# Editing a Minibinder Against a Bacillota PPC Domain-Containing Protein

The target was a PPC domain-containing protein from Bacillota.

Target sequence: MNVREHTKEANIKRVIVGRIPRGEDLLTGIREICEEYGIKNGYITGLLGSLDTGRFIYAIPNEEGKIGFVYSDSVDVEGPLELLAGQGLIGTEDNGNLSIHLHMLVSDKYMRVFGGHFVDGGNRVAATAEIVIHEIENAEYKREFDNQTGFKLFKIK

Starting binder sequence: LRELLRALSKDSSPEAYRAVQKAFERESLVAQRRSFLKAARNSHSSPVSARHWAEQAELTHREIVELDAQ

A model of the two together, with the target as the first chain:
């Protein structure tokens, strides 16, 4: 691996701590926090709480995938769910819109654990979603198509 | 829907509150079962994944039956 091609030194600019209240969509809430503080590059280092609904996709082995897998159709799970862990990256697309890459683990009333890439519009906060965001400076996450994998990935600029 | 449950939390009839709560729970279970069946039929699913989601749908079906018996 050419490390300098794929990495860049950055600094933490600010730490935002907060919560997303009951009834809000989780990804919308994260986006609104970022917009309020003007965060365009960062990462989510703490995320826990509860959800009334969750929506995720996951990787499935498949020969039609450029690197041997594709993503599932979305799976919806009904709550109450414990939001056990969440982490993600915050960057931008070519059009300047925020792009949030969020992976989470949730558990339900049967202690089934679900996890994957959580997608917009299907993740409603039950009691609270408590969050810690680190804004970074001197590096950028840009969502771009990657020819090697065939996916849109965050490139570090 | 969620607004209705909040309003009914002050209801003077416990039976009415429980009936509405049960109806919402049932609707959630039906939606969950539908989602698991859809995941089982997903053309991208492996046979192992398909069996997993079908089993989750069956569990959810049994929950609906138990709820209806209450």
């Amino acid at each position: 691996m050419n490390v300098r091609e794929h990495t860049k030194e950055a600094n933490i600019k600010r730490v935002i701590v907060g919560r997303i209240p009951r009834g809000e969509d989780l990804l919308t809430g994260i986006r609104e926090i970022c917009e309020e503080y003007g965060i365009k590059n960062g990462y989510i280092t703490g995320l826990l709480g509860s959800l009334d609904t969750g929506r995720f996709i996951y990787a499935i082995p498949n020969e039609e995938g450029k690197i041997g897998f594709v993503y599932s159709d979305s799976v919806d799970v009904e709550g109450p769910l414990e939001l056990l862990a969440g982490q993600g990256l915050i960057g931008t697309e070519d059009n300047g819109n925020l792009s949030i890459h969020l992976h989470m683990l949730v558990s339900d009333k049967y202690m089934r654990v679900f996890g994957g890439h959580f997608v917009d519009g299907g993740n409603r906060v039950a009691a609270t979603a408590e969050i810690v965001i680190h804004e970074i400076e001197n590096a950028e996450y840009k969502r771009e198509f990657d020819n090697q994998t065939g996916f849109k990935l965050f490139k570090i600029k | 829907l969620r607004e209705l449950l909040r309003a009914l939390s002050k209801d003077s009839s416990p039976e009415a509150y429980r009936a509405v709560q049960k109806a919402f729970e049932r609707e959630s279970l039906v939606a969950q079962r539908r989602s698991f069946l859809k995941a089982a039929r997903n053309s991208h699913s492996s046979p192992v994944s398909a069996r997993h989601w079908a089993e989750q749908a069956e569990l959810t079906h049994r929950e609906i039956v138990e709820l209806d018996a209450q």

Every structure and binding outcome described here was computed, and none was measured.

## 1. p.Trp53Leu and p.Gln56Ser

The p.Trp53Leu, p.Gln56Ser variant was predicted to bind about as well as the starting design. In binder helix 3, Trp53 had hydrogen-bonded to target Tyr58 and rested against target Tyr58, Val75 and Phe114. The smaller leucine only grazed the target, and Ser56 lost glutamine's hydrogen bond to target Arg112. The binder also docked differently, which may have offset these losses. The starting design remained the current lead.

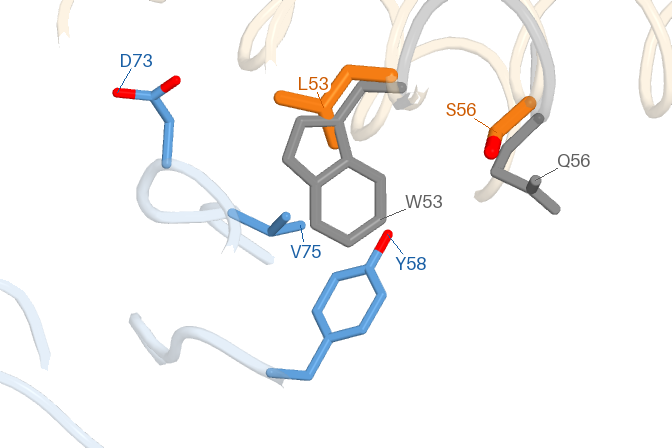
Edits p.Trp53Leu and p.Gln56Ser near target Tyr58, Asp73 and Val75, with the old binder overlaid on the new pose, old side chains gray, new ones orange and target residues blue. Dashes in these pictures mark polar contacts in a single prediction; the description keeps to bonds found in a majority of the models.

## 2. p.Ser28Tyr and p.His44Phe

The binding prediction for p.Ser28Tyr with p.His44Phe was a loss. Ser28, in binder helix 2, had brushed target Glu78, while the binder's loop residue His44 had leaned on target Val70. The variant could not be placed reliably, so no contacts explained the result. Neither edit was kept.

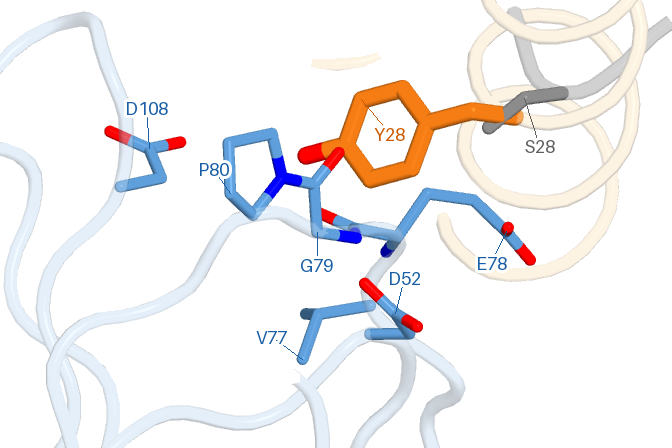
Edit p.Ser28Tyr, overlaid on the earlier pose near target Val77, Glu78 and Pro80.

## 3. p.Arg2Asp, p.Ala7Leu, p.Ser12Gly and p.His44Lys

Consider p.Arg2Asp, p.Ala7Leu, p.Ser12Gly and p.His44Lys, which together worsened predicted binding. Binder positions 2, 7 and 12, in helix 1 and the following loop, had made no lasting target contact, whereas His44 had touched target Val70. Without a dependable model of the complex, the cause stayed unresolved, and the variant was dropped.

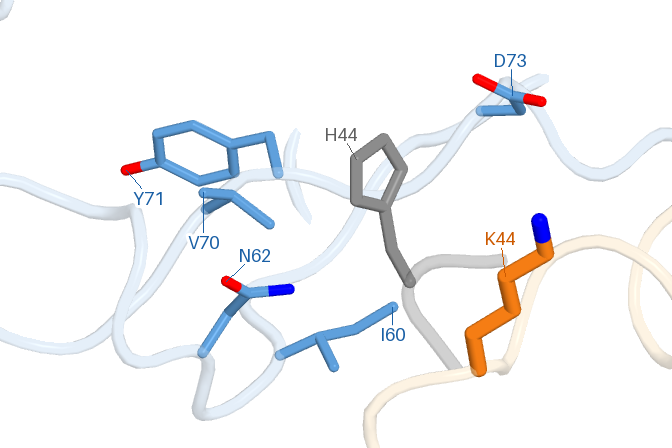
Edit p.His44Lys, overlaid on the earlier pose near target Ile60, Val70 and Asp73.

## 4. p.Arg2Gln and p.Asn42Lys

Predicted binding under p.Arg2Gln and p.Asn42Lys was impaired. Binder Arg2 had lain outside the interface, but loop residue Asn42 had nestled against target Asp73 and hydrogen-bonded to it. Lysine, despite its complementary charge, may have been too long for that close contact, although the variant's placement was too uncertain to tell. The current lead stood.

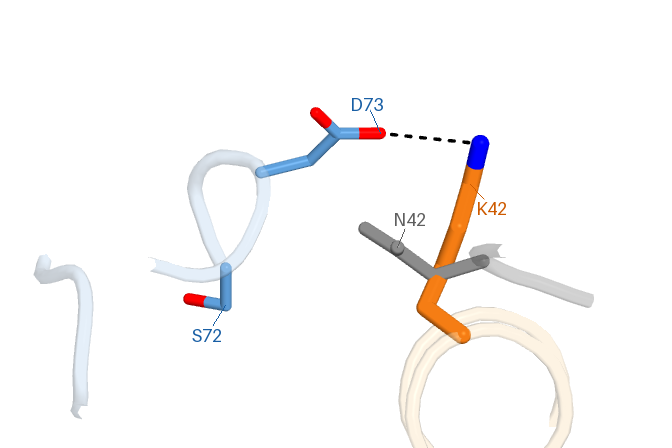
Edit p.Asn42Lys beside target Ser72 and Asp73.

## 5. p.Arg2Trp, p.Arg6Gln, p.Trp53Ile and p.Glu63Val

The variant carrying p.Arg2Trp, p.Arg6Gln, p.Trp53Ile and p.Glu63Val was predicted to bind worse. Neither helix 1 arginine had engaged the target. In binder helix 3, however, isoleucine could not reproduce Trp53's hydrogen bond to target Tyr58, nor valine Glu63's salt bridge to target Lys109 and hydrogen bond to target Tyr110. These losses may explain why no reliable pose emerged. The edits were discarded.

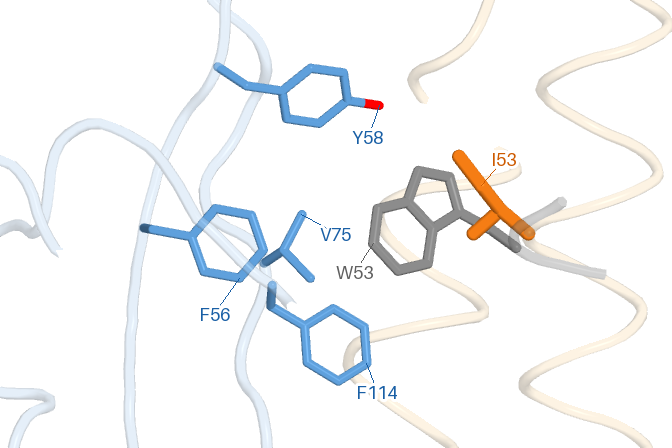
Edit p.Trp53Ile, overlaid on the earlier pose near target Tyr58, Val75 and Phe114.

## 6. p.Phe36Leu, p.Asn42Ile, p.Gln56Phe and p.Glu63Asp

The computed binding call for p.Phe36Leu, p.Asn42Ile, p.Gln56Phe and p.Glu63Asp was a loss. Phe36, in binder helix 2, had lain against target Val77, Arg112 and Phe114. The edits removed that ring and the polar groups bonding to target Asp73 and Arg112, and shortened the acid that reached target Lys109. With the docking uncertain, no single change could be blamed, and none was kept.

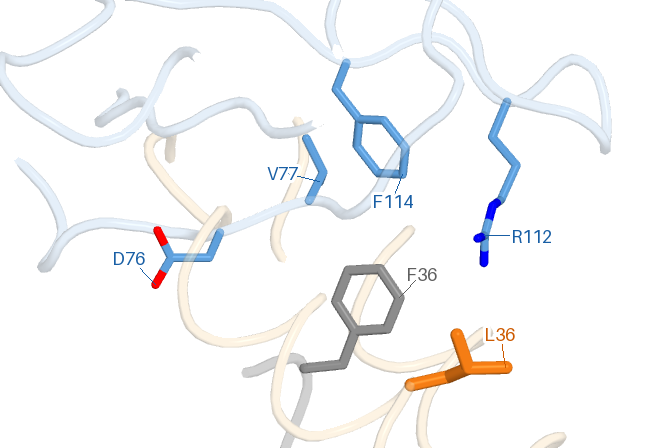
Edit p.Phe36Leu, overlaid on the earlier pose near target Val77, Arg112 and Phe114.

## 7. p.Gln32Met and p.His52Tyr

Consider p.Gln32Met with p.His52Tyr, which weakened modelled binding. His52, in binder helix 3, had lacked a steady partner, but Gln32 in helix 2 had hydrogen-bonded to the backbone of target strand residues Asp76 and Glu78. Methionine has no side-chain amide for such bonds, a possible reason the variant found no convincing pose. It was set aside.

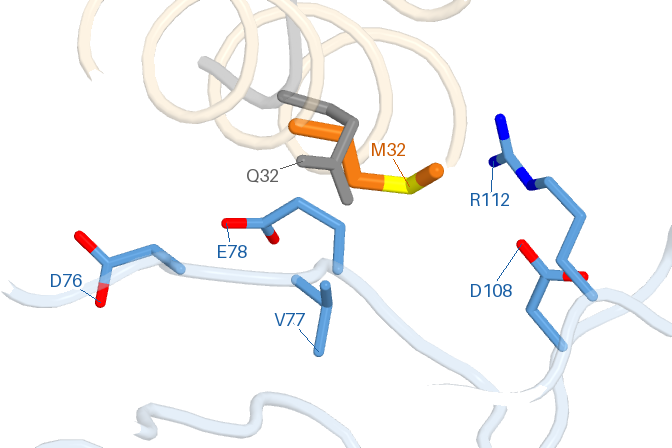
Edit p.Gln32Met, overlaid on the earlier pose near target Asp76, Val77 and Glu78.

## 8. p.Gln32Arg and p.Ala39Leu

Predicted binding under p.Gln32Arg and p.Ala39Leu was roughly preserved. Binder Arg32 gave up glutamine's backbone hydrogen bonds and brought a positive charge near target Arg112. Further along helix 2, Leu39 pressed against target Val75, which alanine had scarcely reached. That hydrophobic contact and an altered pose may have compensated. The current lead was unchanged.

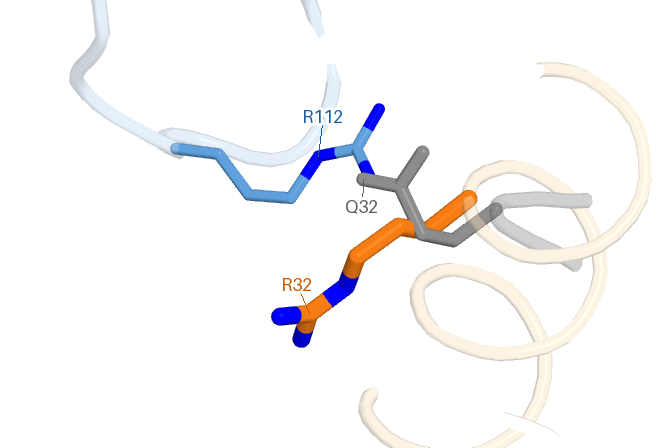
Edit p.Gln32Arg near target Arg112, with the old binder overlaid on the new pose.

## 9. p.Ser28Asn, p.Ser46Ile, p.Trp53Met and p.Gln56Glu

The p.Ser28Asn, p.Ser46Ile, p.Trp53Met, p.Gln56Glu variant was predicted to bind less well. Binder Ser28 and loop residue Ser46 had only skimmed target Glu78 and Ile60, respectively. Glu56 could in principle have paired with target Arg112, while Met53 removed the ring that had met target Tyr58, Val75 and Phe114. No trustworthy pose showed how these effects balanced, and the variant was dropped.

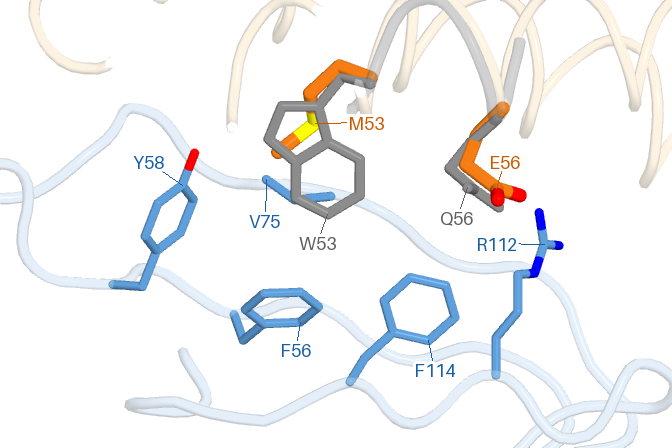
Edits p.Trp53Met and p.Gln56Glu, overlaid on the earlier pose near target Tyr58, Arg112 and Phe114.

## 10. p.Leu29Met and p.Ala31Arg

The binding prediction for p.Leu29Met with p.Ala31Arg was a gain. In binder helix 2, Arg31 kept alanine's contact with target Glu78 and added a salt bridge to it, while Met29 only brushed target Lys109 and Tyr110. Binder Glu63 lost its hydrogen bond to target Tyr110. The new charge pair seemed the likelier source of the gain, though it was not tested alone. This variant became the current lead.

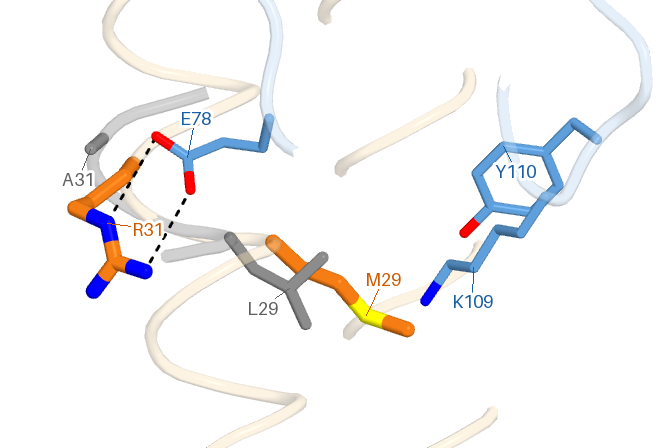
Edits p.Ala31Arg and p.Leu29Met with target Glu78, Lys109 and Tyr110.

## 11. p.Ser49Leu and p.Gln56Met

Consider p.Ser49Leu with p.Gln56Met, which improved predicted binding. In binder helix 3, Leu49 settled against target Ile60, which serine had hardly reached. Met56 traded a hydrogen bond to target Arg112 for packing against target Arg112 and Phe114. Binder Glu63 also gained its original links to target Lys109 and Tyr110. Fuller coverage of nonpolar surface plausibly helped, and both edits entered the current lead.

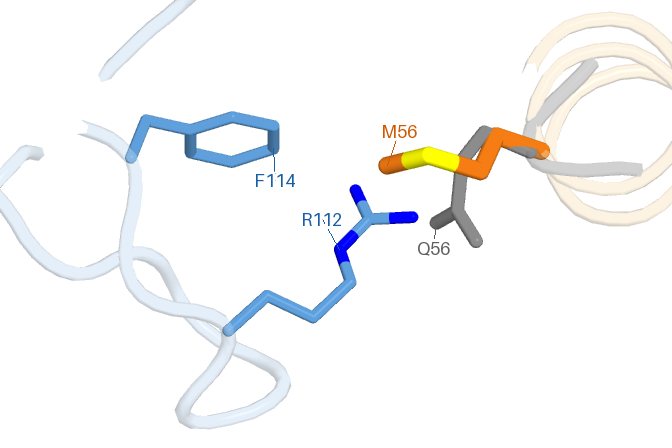
Edit p.Gln56Met with target Arg112 and Phe114.

## 12. p.Met29Leu and p.His44Lys

Modelled binding under p.Met29Leu and p.His44Lys was impaired. Binder position 29 grazed target Lys109 with either side chain. Binder His44 had rested on target Ile60 and Val70, whereas lysine held no steady contact in this variant. Losing that loop contact probably contributed, and neither edit was carried forward.

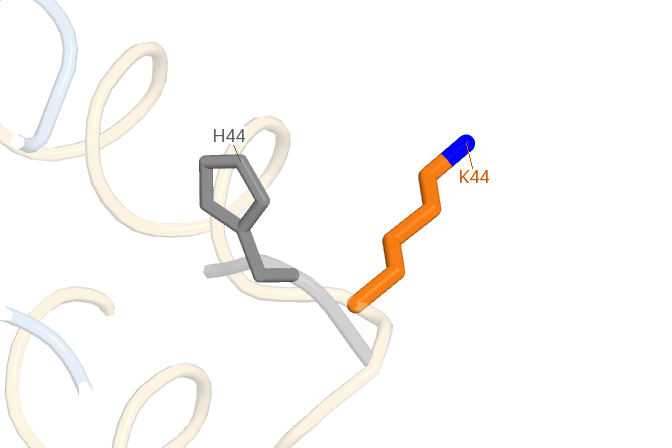
Edit p.His44Lys, with the old binder overlaid on the new pose and no target residue near enough to draw.

## 13. p.Gln32Tyr, p.Asn42Tyr, p.Trp53Ile and p.Glu63Leu

The variant combining p.Gln32Tyr, p.Asn42Tyr, p.Trp53Ile and p.Glu63Leu was predicted to bind far worse. The replaced binder residues had all made hydrogen bonds, reaching the target's backbone at Asp76 and Glu78 as well as its Asp73, Tyr58 and Tyr110. Disturbing anchors across the whole interface probably explained the lack of a credible pose. The current lead stood.

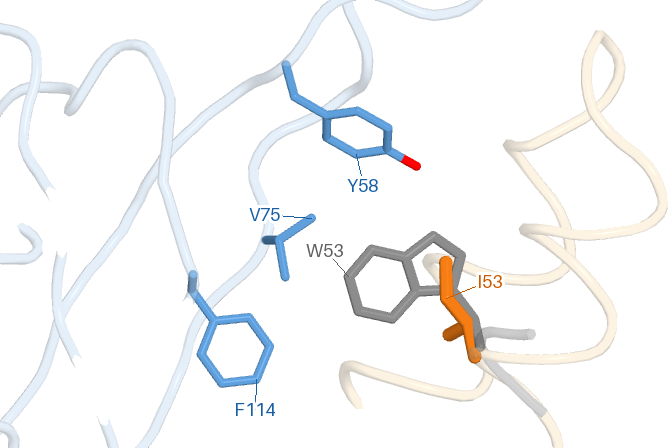
Edit p.Trp53Ile, overlaid on the earlier pose near target Tyr58, Val75 and Phe114.

## 14. p.Tyr17Arg, p.Asn42Ser, p.His44Lys and p.Ser45Gly

The computed binding call for p.Tyr17Arg, p.Asn42Ser, p.His44Lys and p.Ser45Gly was a gain. Binder Ser42 preserved the hydrogen bond to target Asp73. Lys44 retained histidine's packing against target Ile60 and Val70, added a salt bridge to target Asp73, and hydrogen-bonded through its backbone to target Asn62. Binder positions 17 and 45 stayed clear of the target.

The same lysine had found no partner in variant 12, so the smaller Ser42 and flexible Gly45 may have let the loop position it. No edit was isolated, and all four entered the current lead.

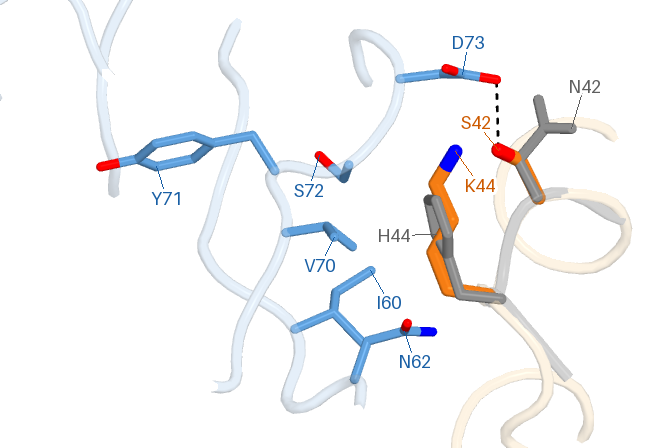
Edits p.His44Lys and p.Asn42Ser with target Ile60, Asn62, Val70 and Asp73.

## 15. p.Phe36Tyr and p.Ser42Thr

Consider p.Phe36Tyr with p.Ser42Thr, which worsened predicted binding. Binder Tyr36 only skimmed target Arg112 and Phe114, where phenylalanine had fitted closely. Thr42 still lay against target Asp73 but lost the hydrogen bond. An extra hydroxyl and an extra methyl group were apparently enough to disturb the fit, and neither edit was kept.

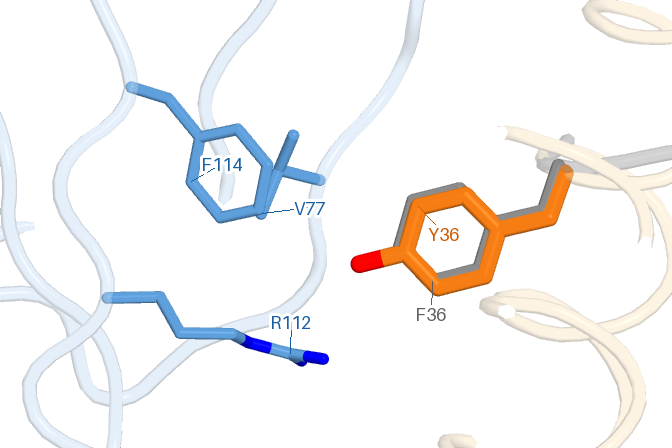
Edit p.Phe36Tyr with target Val77, Arg112 and Phe114.

## 16. p.Phe36Leu and p.Glu63Arg

Predicted binding under p.Phe36Leu and p.Glu63Arg was severely impaired. The binder lost its ring against target Arg112 and Phe114, and the charge that had paired with target Lys109 was reversed. Poorer packing and repulsion were plausible causes, but the complex was too uncertain to confirm either. The variant was discarded.

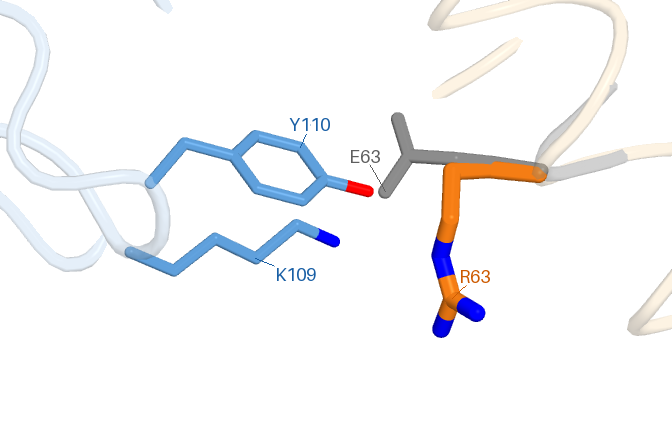
Edit p.Glu63Arg, overlaid on the earlier pose near target Lys109 and Tyr110.

## 17. p.Lys44His and p.Leu49Lys

The p.Lys44His, p.Leu49Lys variant was predicted to bind far worse. Binder His44 kept the contacts with target Ile60, Asn62 and Val70 but not the salt bridge to target Asp73. Lys49 still met target Tyr58 but left target Ile60. Elsewhere, binder Ser42 lost its hydrogen bond to target Asp73, and binder Glu63 its salt bridge to target Lys109. The disruption thus seemed to spread beyond the edited sites, and the current lead was retained.

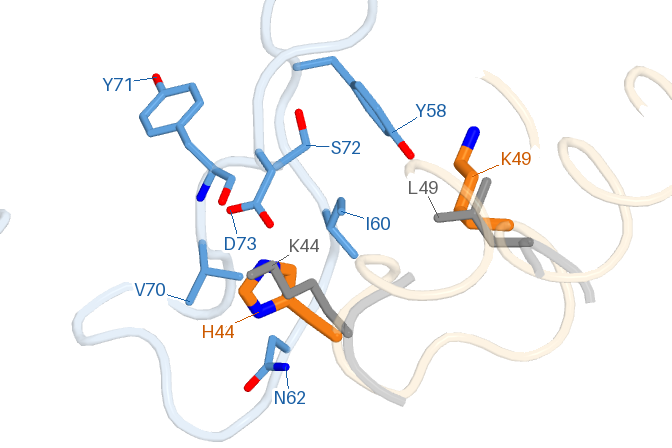
Edits p.Lys44His and p.Leu49Lys with target Tyr58, Ile60, Val70 and Asp73.

## The best design and what the target wants

Variant 14 was the best overall, with a confidently modelled interface and far better predicted binding than the start. It carried p.Tyr17Arg, p.Leu29Met, p.Ala31Arg, p.Asn42Ser, p.His44Lys, p.Ser45Gly, p.Ser49Leu and p.Gln56Met.

Final binder sequence: LRELLRALSKDSSPEARRAVQKAFERESMVRQRRSFLKAARSSKGSPVLARHWAEMAELTHREIVELDAQ

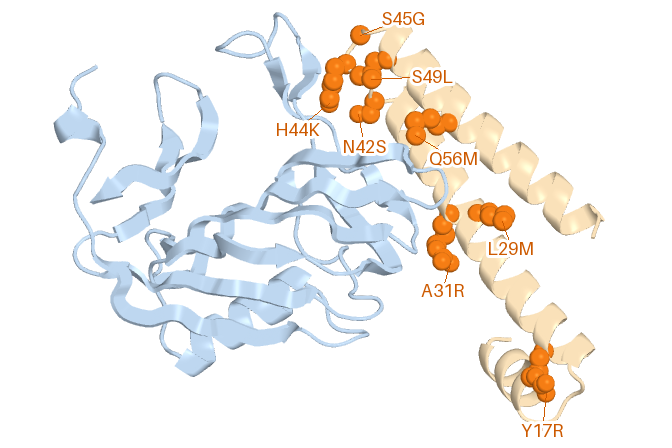
The whole final complex, with the target pale blue, the binder pale orange and side chains that differ from the start as orange spheres.

The predictions favored a hydrophobic center on the binder: Phe36 and Met56 against target Arg112 and Phe114, Leu49 against target Tyr58 and Ile60, and Trp53 spanning target Tyr58, Val75 and Phe114. Binder Leu59 extended this surface to target Tyr110.

Around that center, they favored matched polar groups. The binder's Gln32 amide and Ser35 hydroxyl bonded to the target's strand backbone, while its small Ser28 and Ser42 bonded to target Glu78 and Asp73, respectively. Opposite charges paired binder Arg31 with target Glu78, binder Glu63 with target Lys109, and binder Lys44 with target Asp73, the last only in the loop containing Ser42 and Gly45.

Because edits always came in groups, the cautions apply to combinations. The predictions disfavored variants that replaced binder Phe36 or Glu63, put a bulky or branched residue at position 42, or placed lysine at position 49. Variants lacking Gln32 or Trp53 at best broke even in a different pose, so the predictions favored keeping both.